User: What surface does this minibinder cover on its target, the RNA 2',3'-cyclic phosphodiesterase of a Phycisphaerae bacterium?

The target sequence is MRLFAAIELDTGVTDRLLRLQRELNLPSAAVRWISAAQMHLTLKFLGEVADGEVDDVCAALKLAADATPAFEVDVTGVGCFPPGGPVRIIWAGLSEPTGALVACQQRCDEALAETGFKPETRAFTPHLTIGRVRDSSASAAIRAAVSRVRAFEGGRQGVDEIVLFESLLKREGATYVALCRCPLATERG

The starting binder is GEKEELEKEFKKVLSRIGGELSEKAKIGLEVIAKELLEYDAEFRKILKEFLEKAKGLNAKEAKKAIKEIFDKNKELLFDYEQLQEAKDNFVNN

The predicted pose of the binder on its target:
Amino acid sequence: MRLFAAIELDTGVTDRLLRLQRELNLPSAAVRWISAAQMHLTLKFLGEVADGEVDDVCAALKLAADATPAFEVDVTGVGCFPPGGPVRIIWAGLSEPTGALVACQQRCDEALAETGFKPETRAFTPHLTIGRVRDSSASAAIRAAVSRVRAFEGGRQGVDEIVLFESLLKREGATYVALCRCPLATERG
Amino acid sequence: GEKEELEKEFKKVLSRIGGELSEKAKIGLEVIAKELLEYDAEFRKILKEFLEKAKGLNAKEAKKAIKEIFDKNKELLFDYEQLQEAKDNFVNN
Repeated sequence: MRLFAAIELDTGVTDRLLRLQRELNLPSAAVRWISAAQMHLTLKFLGEVADGEVDDVCAALKLAADATPAFEVDVTGVGCFPPGGPVRIIWAGLSEPTGALVACQQRCDEALAETGFKPETRAFTPHLTIGRVRDSSASAAIRAAVSRVRAFEGGRQGVDEIVLFESLLKREGATYVALCRCPLATERG
Repeated sequence: GEKEELEKEFKKVLSRIGGELSEKAKIGLEVIAKELLEYDAEFRKILKEFLEKAKGLNAKEAKKAIKEIFDKNKELLFDYEQLQEAKDNFVNN
């Protein structure tokens, strides 16, 4: 099974991201827009996991979630990857100044390492992909459009669970199925 | 044009090795071709290189060839999750 751990987005946030896509007003020939159903914040990509290992993955994520107090992130800003040269993706930004999001990702990575999944060595760069570029010759127009909406505010996303998803690839594209939901710890006060 | 020629060459490869592929691997290969044709010329070059290499290859050799080609282009392909899933499904099944 092809698995990843992620944070699901609230409908209020996905509605604002869909409005952002429309405000960017770039033609479908230049950009493939991400649907609301495919929008998520990836914490850990697991790749191919044997069916018999899925319960161990869920248990590891539950341990990471139990150690992680619930928190919030602000959805703010718009940018491109790579930052210079031909544009490949368009993203909405995230701001979480307490370090709770980074710590959440790190706990997932560490807990999964104990079940045999290689720790990620790249820096965690949280972002929300909203479009993939079809035609990089449009990069100047894309950057200009992004610059006009750079101050985008997508609202506040509550983070109260980690979800393990299976990705199912069909000829029409990938669909995502939740295998387990791992509630974060609640804190008083 | 070029897209139609690449589709034709892809169908030849699929027809030749498809009987050796699981359904998951076959869907993976079909999605690789579909997705690489949806983007600009850099992505089409990847498909073209694969199809030229695959002309004399069996399924096992073709899986190795696409893995090597994707590894060479990992910086371009990093954020293309559906292409990466399709490649893994083809290679590992």

Reply: It covers arginine-rich strands and loops. Binder helix 2 lies along target Leu169, Lys170 and Arg171 and reaches Arg32. Two binder loops, around positions 40 and 80, meet target Arg88 and the stretch from Arg132 to Ser136, while helix 5 touches target Arg2, Ser167 and Leu169. All structures and binding effects described here are computed predictions, not measurements.

User: What happens with glycine in place of the binder's Ala86?

Reply: This mutant is predicted to diminish binding greatly, so the start remains the running best. Ala86, in helix 5, only grazes target Leu169, yet with glycine the binder has no reliable placement. Glycine's flexibility may weaken the helix.

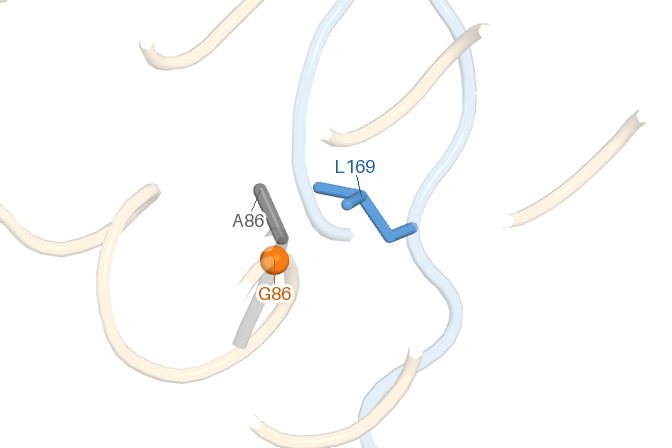
Glycine in place of Ala86, overlaid on the earlier pose near target Leu169, with the old side chain gray, the new orange and target residues blue. Each close-up shows one of several predicted models, with close polar atoms joined by dashes; the description keeps to bonds found in a majority of the models.

User: And valine in place of Glu42?

Reply: Predicted binding is about unchanged, and the edit is not kept. Glu42, in helix 3, forms a salt bridge with target Arg88, which valine merely brushes. That charge pair appears dispensable.

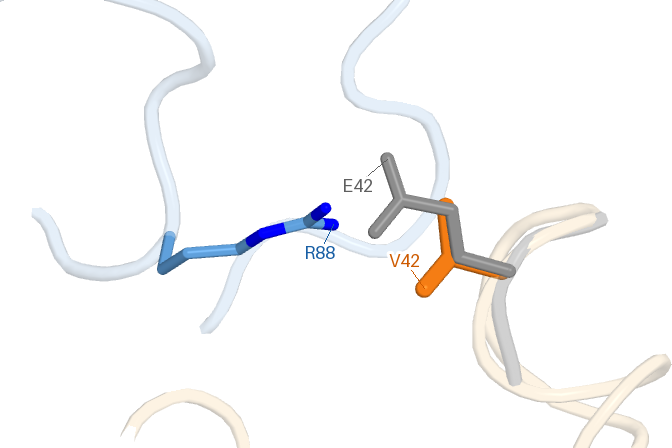
Valine in place of Glu42, beside target Arg88.

User: How does tryptophan in place of Ile27 fare?

Reply: It is predicted to diminish binding and is dropped. Ile27, in helix 2, rests against target Lys170 and Arg171; tryptophan rests against Leu169 and Arg171. Binder Glu23 and Glu30 both lose their salt bridges to Arg171, despite new polar contacts elsewhere. The large ring may crowd that arginine away from its partners.

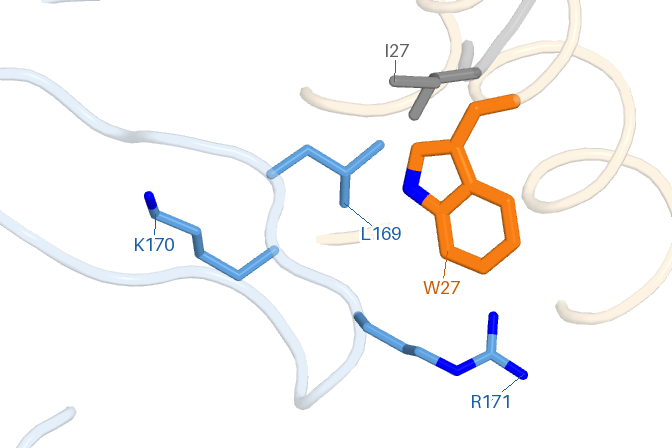
Tryptophan in place of Ile27, with target Leu169, Lys170 and Arg171.

User: What about glutamine in place of Tyr39, together with methionine in place of Tyr80?

Reply: The pair is predicted to diminish binding, so neither is kept. Binder Tyr39 hydrogen-bonds to target Arg32 and lies against Val133 and Arg134. Binder Tyr80 lies against target Arg88 and Arg132 and hydrogen-bonds to the backbone of Arg88 and Val133. Both replacements make only glancing contact. The two loops probably lose support from the rings, though the cost cannot be divided between the edits.

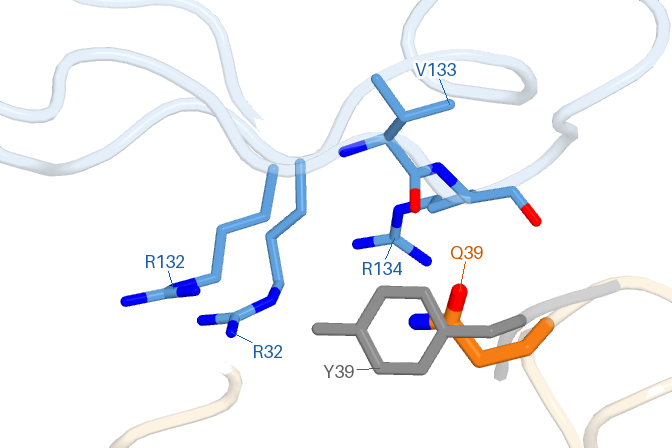
Glutamine in place of Tyr39, with target Arg32, Arg132, Val133 and Arg134.

User: Does aspartate in place of Glu38 matter?

Reply: Predicted binding hardly moves, and the running best stands. Aspartate is shorter by one carbon, but from this spot in helix 2 it makes the same salt bridges to target Arg32 and Arg134.

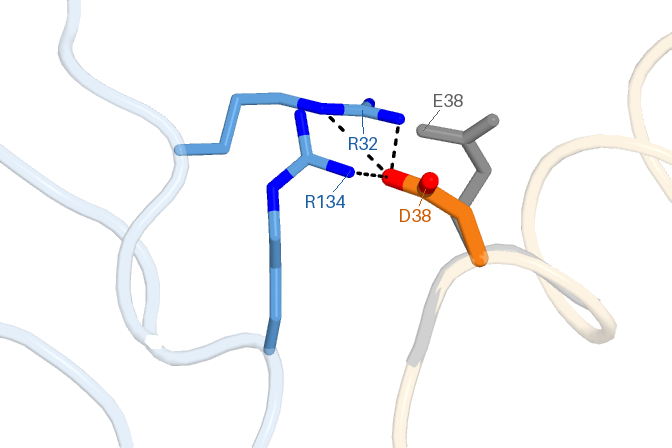
Aspartate in place of Glu38, with target Arg32 and Arg134.

User: What of aspartate in place of Tyr80, along with leucine in place of Gln82?

Reply: Together they are predicted to boost binding, and this mutant becomes the running best. Asp80 trades the tyrosine's contacts for a salt bridge with target Arg32. In helix 5, Gln82 touches target Leu169 and Gly173 and hydrogen-bonds to the Ala174 backbone, whereas Leu82 leans on Arg32. Binder Ile27 and Asn89 also gain contact with Leu169, while Glu38 loses its bridge to target Arg134. The binder seems to settle differently, and neither edit can take the credit alone.

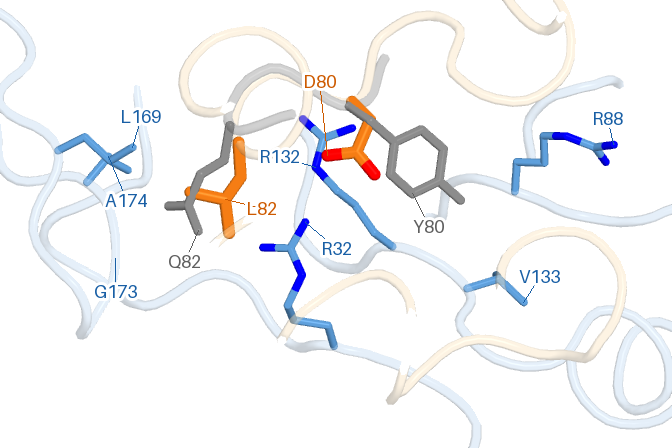
Aspartate in place of Tyr80 and leucine in place of Gln82, with target residues including Arg32, Arg88, Arg132 and Leu169.

User: Suppose that design gets lysine in place of Glu42 and leucine in place of Asp80?

Reply: The prediction is essentially level, so neither is carried forward. Lys42 gives up the salt bridge to target Arg88 and skims Ser136, while Leu80 gives up the one to Arg32 and skims Arg88. New bridges, from binder Glu38 to target Arg134 and binder Asp79 to Arg88, may compensate.

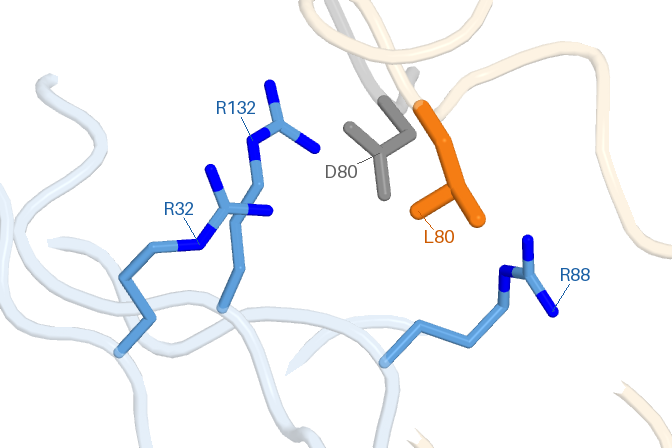
Leucine in place of Asp80, with target Arg32, Arg88 and Arg132.

User: And alanine in place of Glu42?

Reply: No real change in binding is predicted, and glutamate stays. Alanine loses the bridge to target Arg88 and makes no lasting contact. As with valine, the interface seems to manage without an acid here.

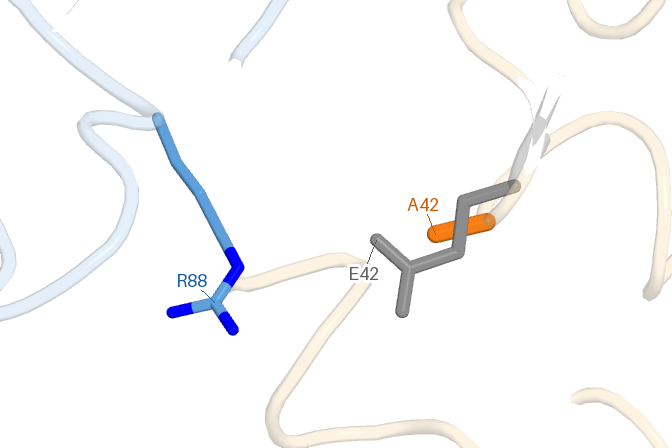
Alanine in place of Glu42, near target Arg88.

User: What do phenylalanine in place of Ile27 and methionine in place of Glu35 do?

Reply: They are predicted to diminish binding sharply and are discarded. Phe27 touches target Leu169, Lys170 and Arg171 as isoleucine does, but binder Glu23 and Glu30 lose their bridges to Arg171, echoing the tryptophan mutant. Further along helix 2, uncharged Met35 scarcely reaches target Arg32, with which glutamate pairs. Either disruption, or both, could be responsible.

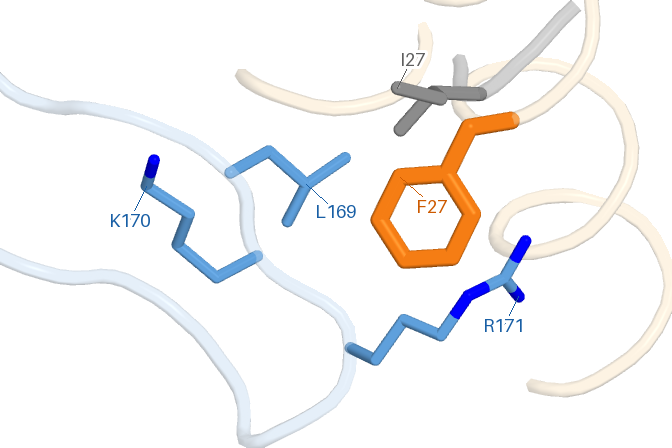
Phenylalanine in place of Ile27, with target Leu169, Lys170 and Arg171.

User: How about glutamate in place of Asp80?

Reply: This edit is predicted to diminish binding severely, so it is not kept. Asp80 pairs with target Arg32, but the glutamate mutant has no dependable pose. The charge is the same, and length alone is a poor explanation, since larger tyrosine is accommodated in the starting design. The contacts leave the cause open.

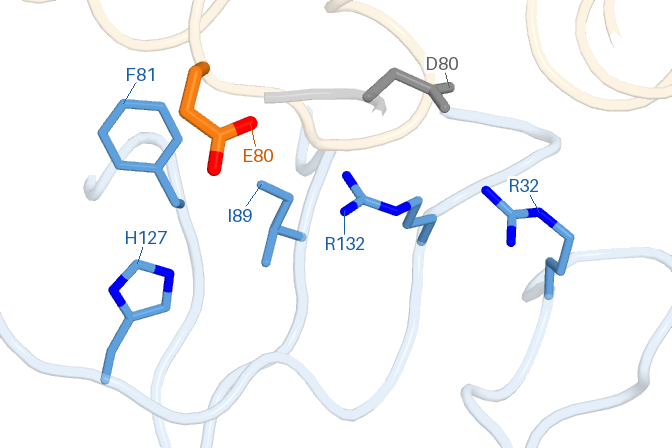
Glutamate in place of Asp80, overlaid on the earlier pose near target Arg32, Ile89 and Arg132.

User: What comes of glycine in place of Arg16?

Reply: It is predicted to boost binding, giving a new running best. Neither residue at this helix 1 position makes steady contact with the target. Elsewhere, binder Phe78 gains packing against target Pro82, Arg88 and Ile89, while binder Asp79 leaves Ile89. Removing a positive charge might suit so basic a surface, but any effect appears indirect.

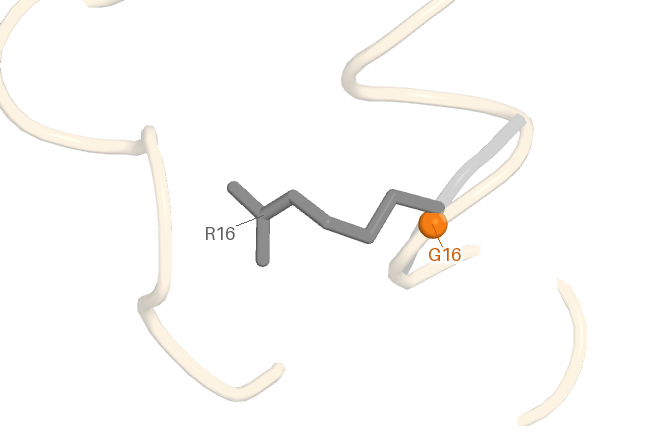
Glycine in place of Arg16, with no target residue near enough to draw.

User: And glutamine in place of Glu35?

Reply: The mutant is predicted to diminish binding and is set aside. Glutamine has nearly the shape of glutamate but no charge, and the salt bridge to target Arg32 fades to a light touch. Binder Phe78 also loses its recent packing, though other bridges form. With the methionine mutant, this suggests that the charge at 35 matters.

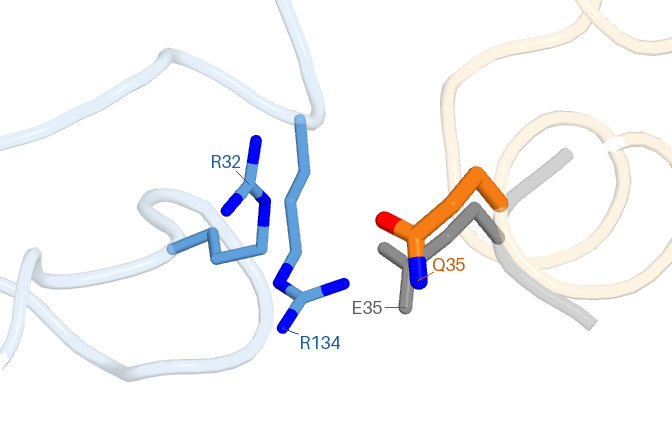
Glutamine in place of Glu35, with target Arg32 and Arg134.

User: What happens with phenylalanine in place of Asp80?

Reply: This one is predicted to boost binding and takes over as the running best. Asp80 by now bridges target Arg32 and Arg132; phenylalanine instead nestles against Arg88, Ile89 and Arg132. Binder Phe78 loses packing in that area, while binder Glu38 and Asp40 gain bridges to target Arg134 and Arg88. Arginine offers a flat face and a carbon stem as well as a charge, which may explain why a ring suits this spot.

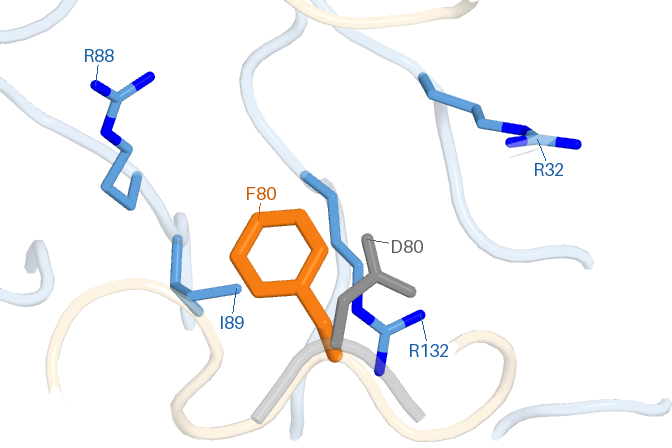
Phenylalanine in place of Asp80, with target Arg32, Arg88, Ile89 and Arg132.

User: What about tryptophan in place of Phe43, plus leucine in place of Lys74?

Reply: These edits are predicted to diminish binding by a wide margin, and both are dropped. Phe43, in helix 3, presses on target Arg88, which tryptophan hardly meets. Position 74, in helix 4, has no steady target contact either way. Binder Tyr39, Asp40 and Asp79 lose polar links to target Arg32, Arg88 and Arg132, respectively. The bulkier ring may disturb both loops, but an effect of Leu74 on the fold cannot be excluded.

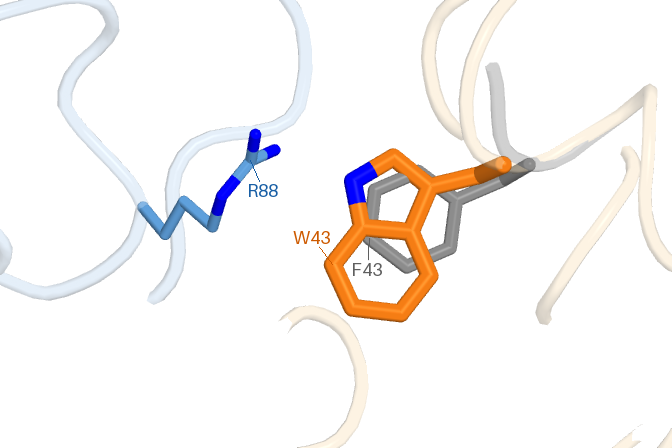
Tryptophan in place of Phe43, beside target Arg88.

User: Does glutamate in place of Lys24 make a difference?

Reply: Binding is predicted to stay much the same, so lysine remains. In the starting design this helix 2 residue pairs with target Glu48, but in the running best it has no stable partner, and glutamate finds none either.

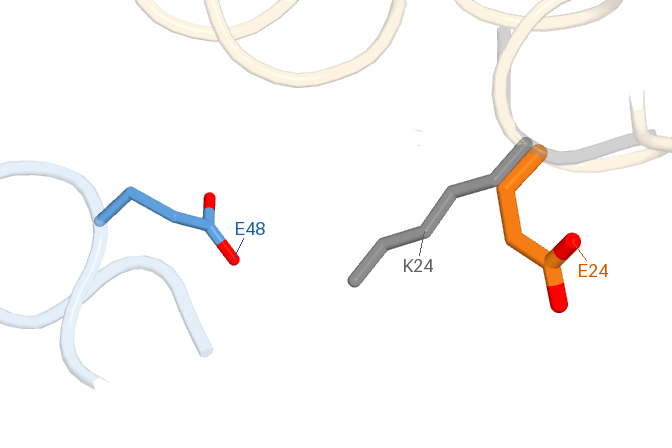
Glutamate in place of Lys24, with target Glu48.

User: And alanine in place of Glu85?

Reply: There is little predicted effect, and the edit is not adopted. Glu85, in helix 5, lies against target Arg2, Ser167 and Leu169 and hydrogen-bonds to Ser167. Alanine keeps only the Arg2 contact. Binder Glu81 gains a hydrogen bond to target Tyr176 and binder Asp88 packs against Arg2, perhaps offsetting the loss.

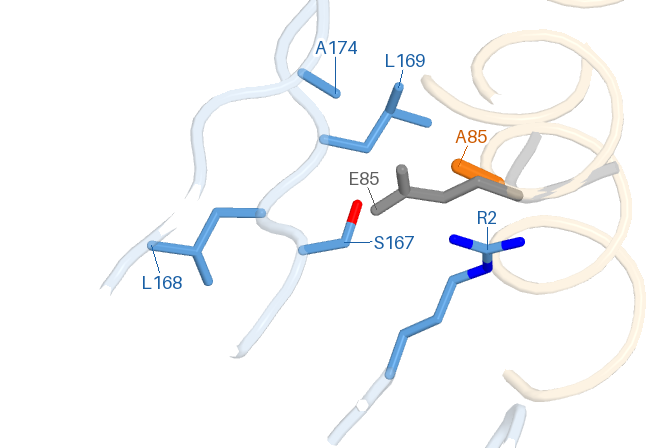
Alanine in place of Glu85, with target residues including Arg2, Ser167 and Leu169.

User: Which design is best overall?

Reply: The one with glycine in place of Arg16, phenylalanine in place of Tyr80 and leucine in place of Gln82. It is predicted to bind far better than the start, with a confidently modelled interface.

Its sequence is GEKEELEKEFKKVLSGIGGELSEKAKIGLEVIAKELLEYDAEFRKILKEFLEKAKGLNAKEAKKAIKEIFDKNKELLFDFELLQEAKDNFVNN

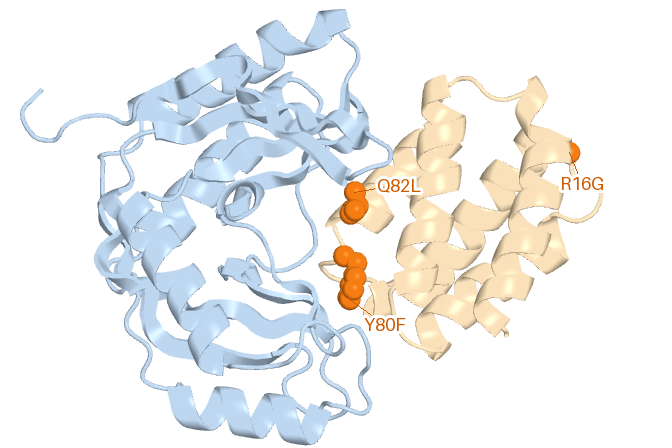
The whole final complex, with the target pale blue, the binder pale orange and side chains that differ from the start as orange spheres.

User: So what does this target want from a binder?

Reply: The predictions favor a mix of acids and rings against its arginines. Binder Glu35 pairs with target Arg32, Glu23 and Glu30 with Arg171, and Asp40 and Asp79 with Arg88 and Arg132. At binder position 80 they favor phenylalanine, against target Arg88, Ile89 and Arg132. Binder Tyr39, Phe43 and Leu82 also belong to the favored interface, though none is varied alone. Isoleucine at 27 covers target Leu169 through Arg171 while leaving the nearby salt bridges intact.

Not every contact seems essential: the binder tolerates a shorter acid at 38, loss of the acid at 42 or 85, and reversed charge at 24. The predictions argue against aromatic bulk at 27, a neutral residue at 35, glutamate at 80, glycine at 86 and, less certainly, tryptophan at 43.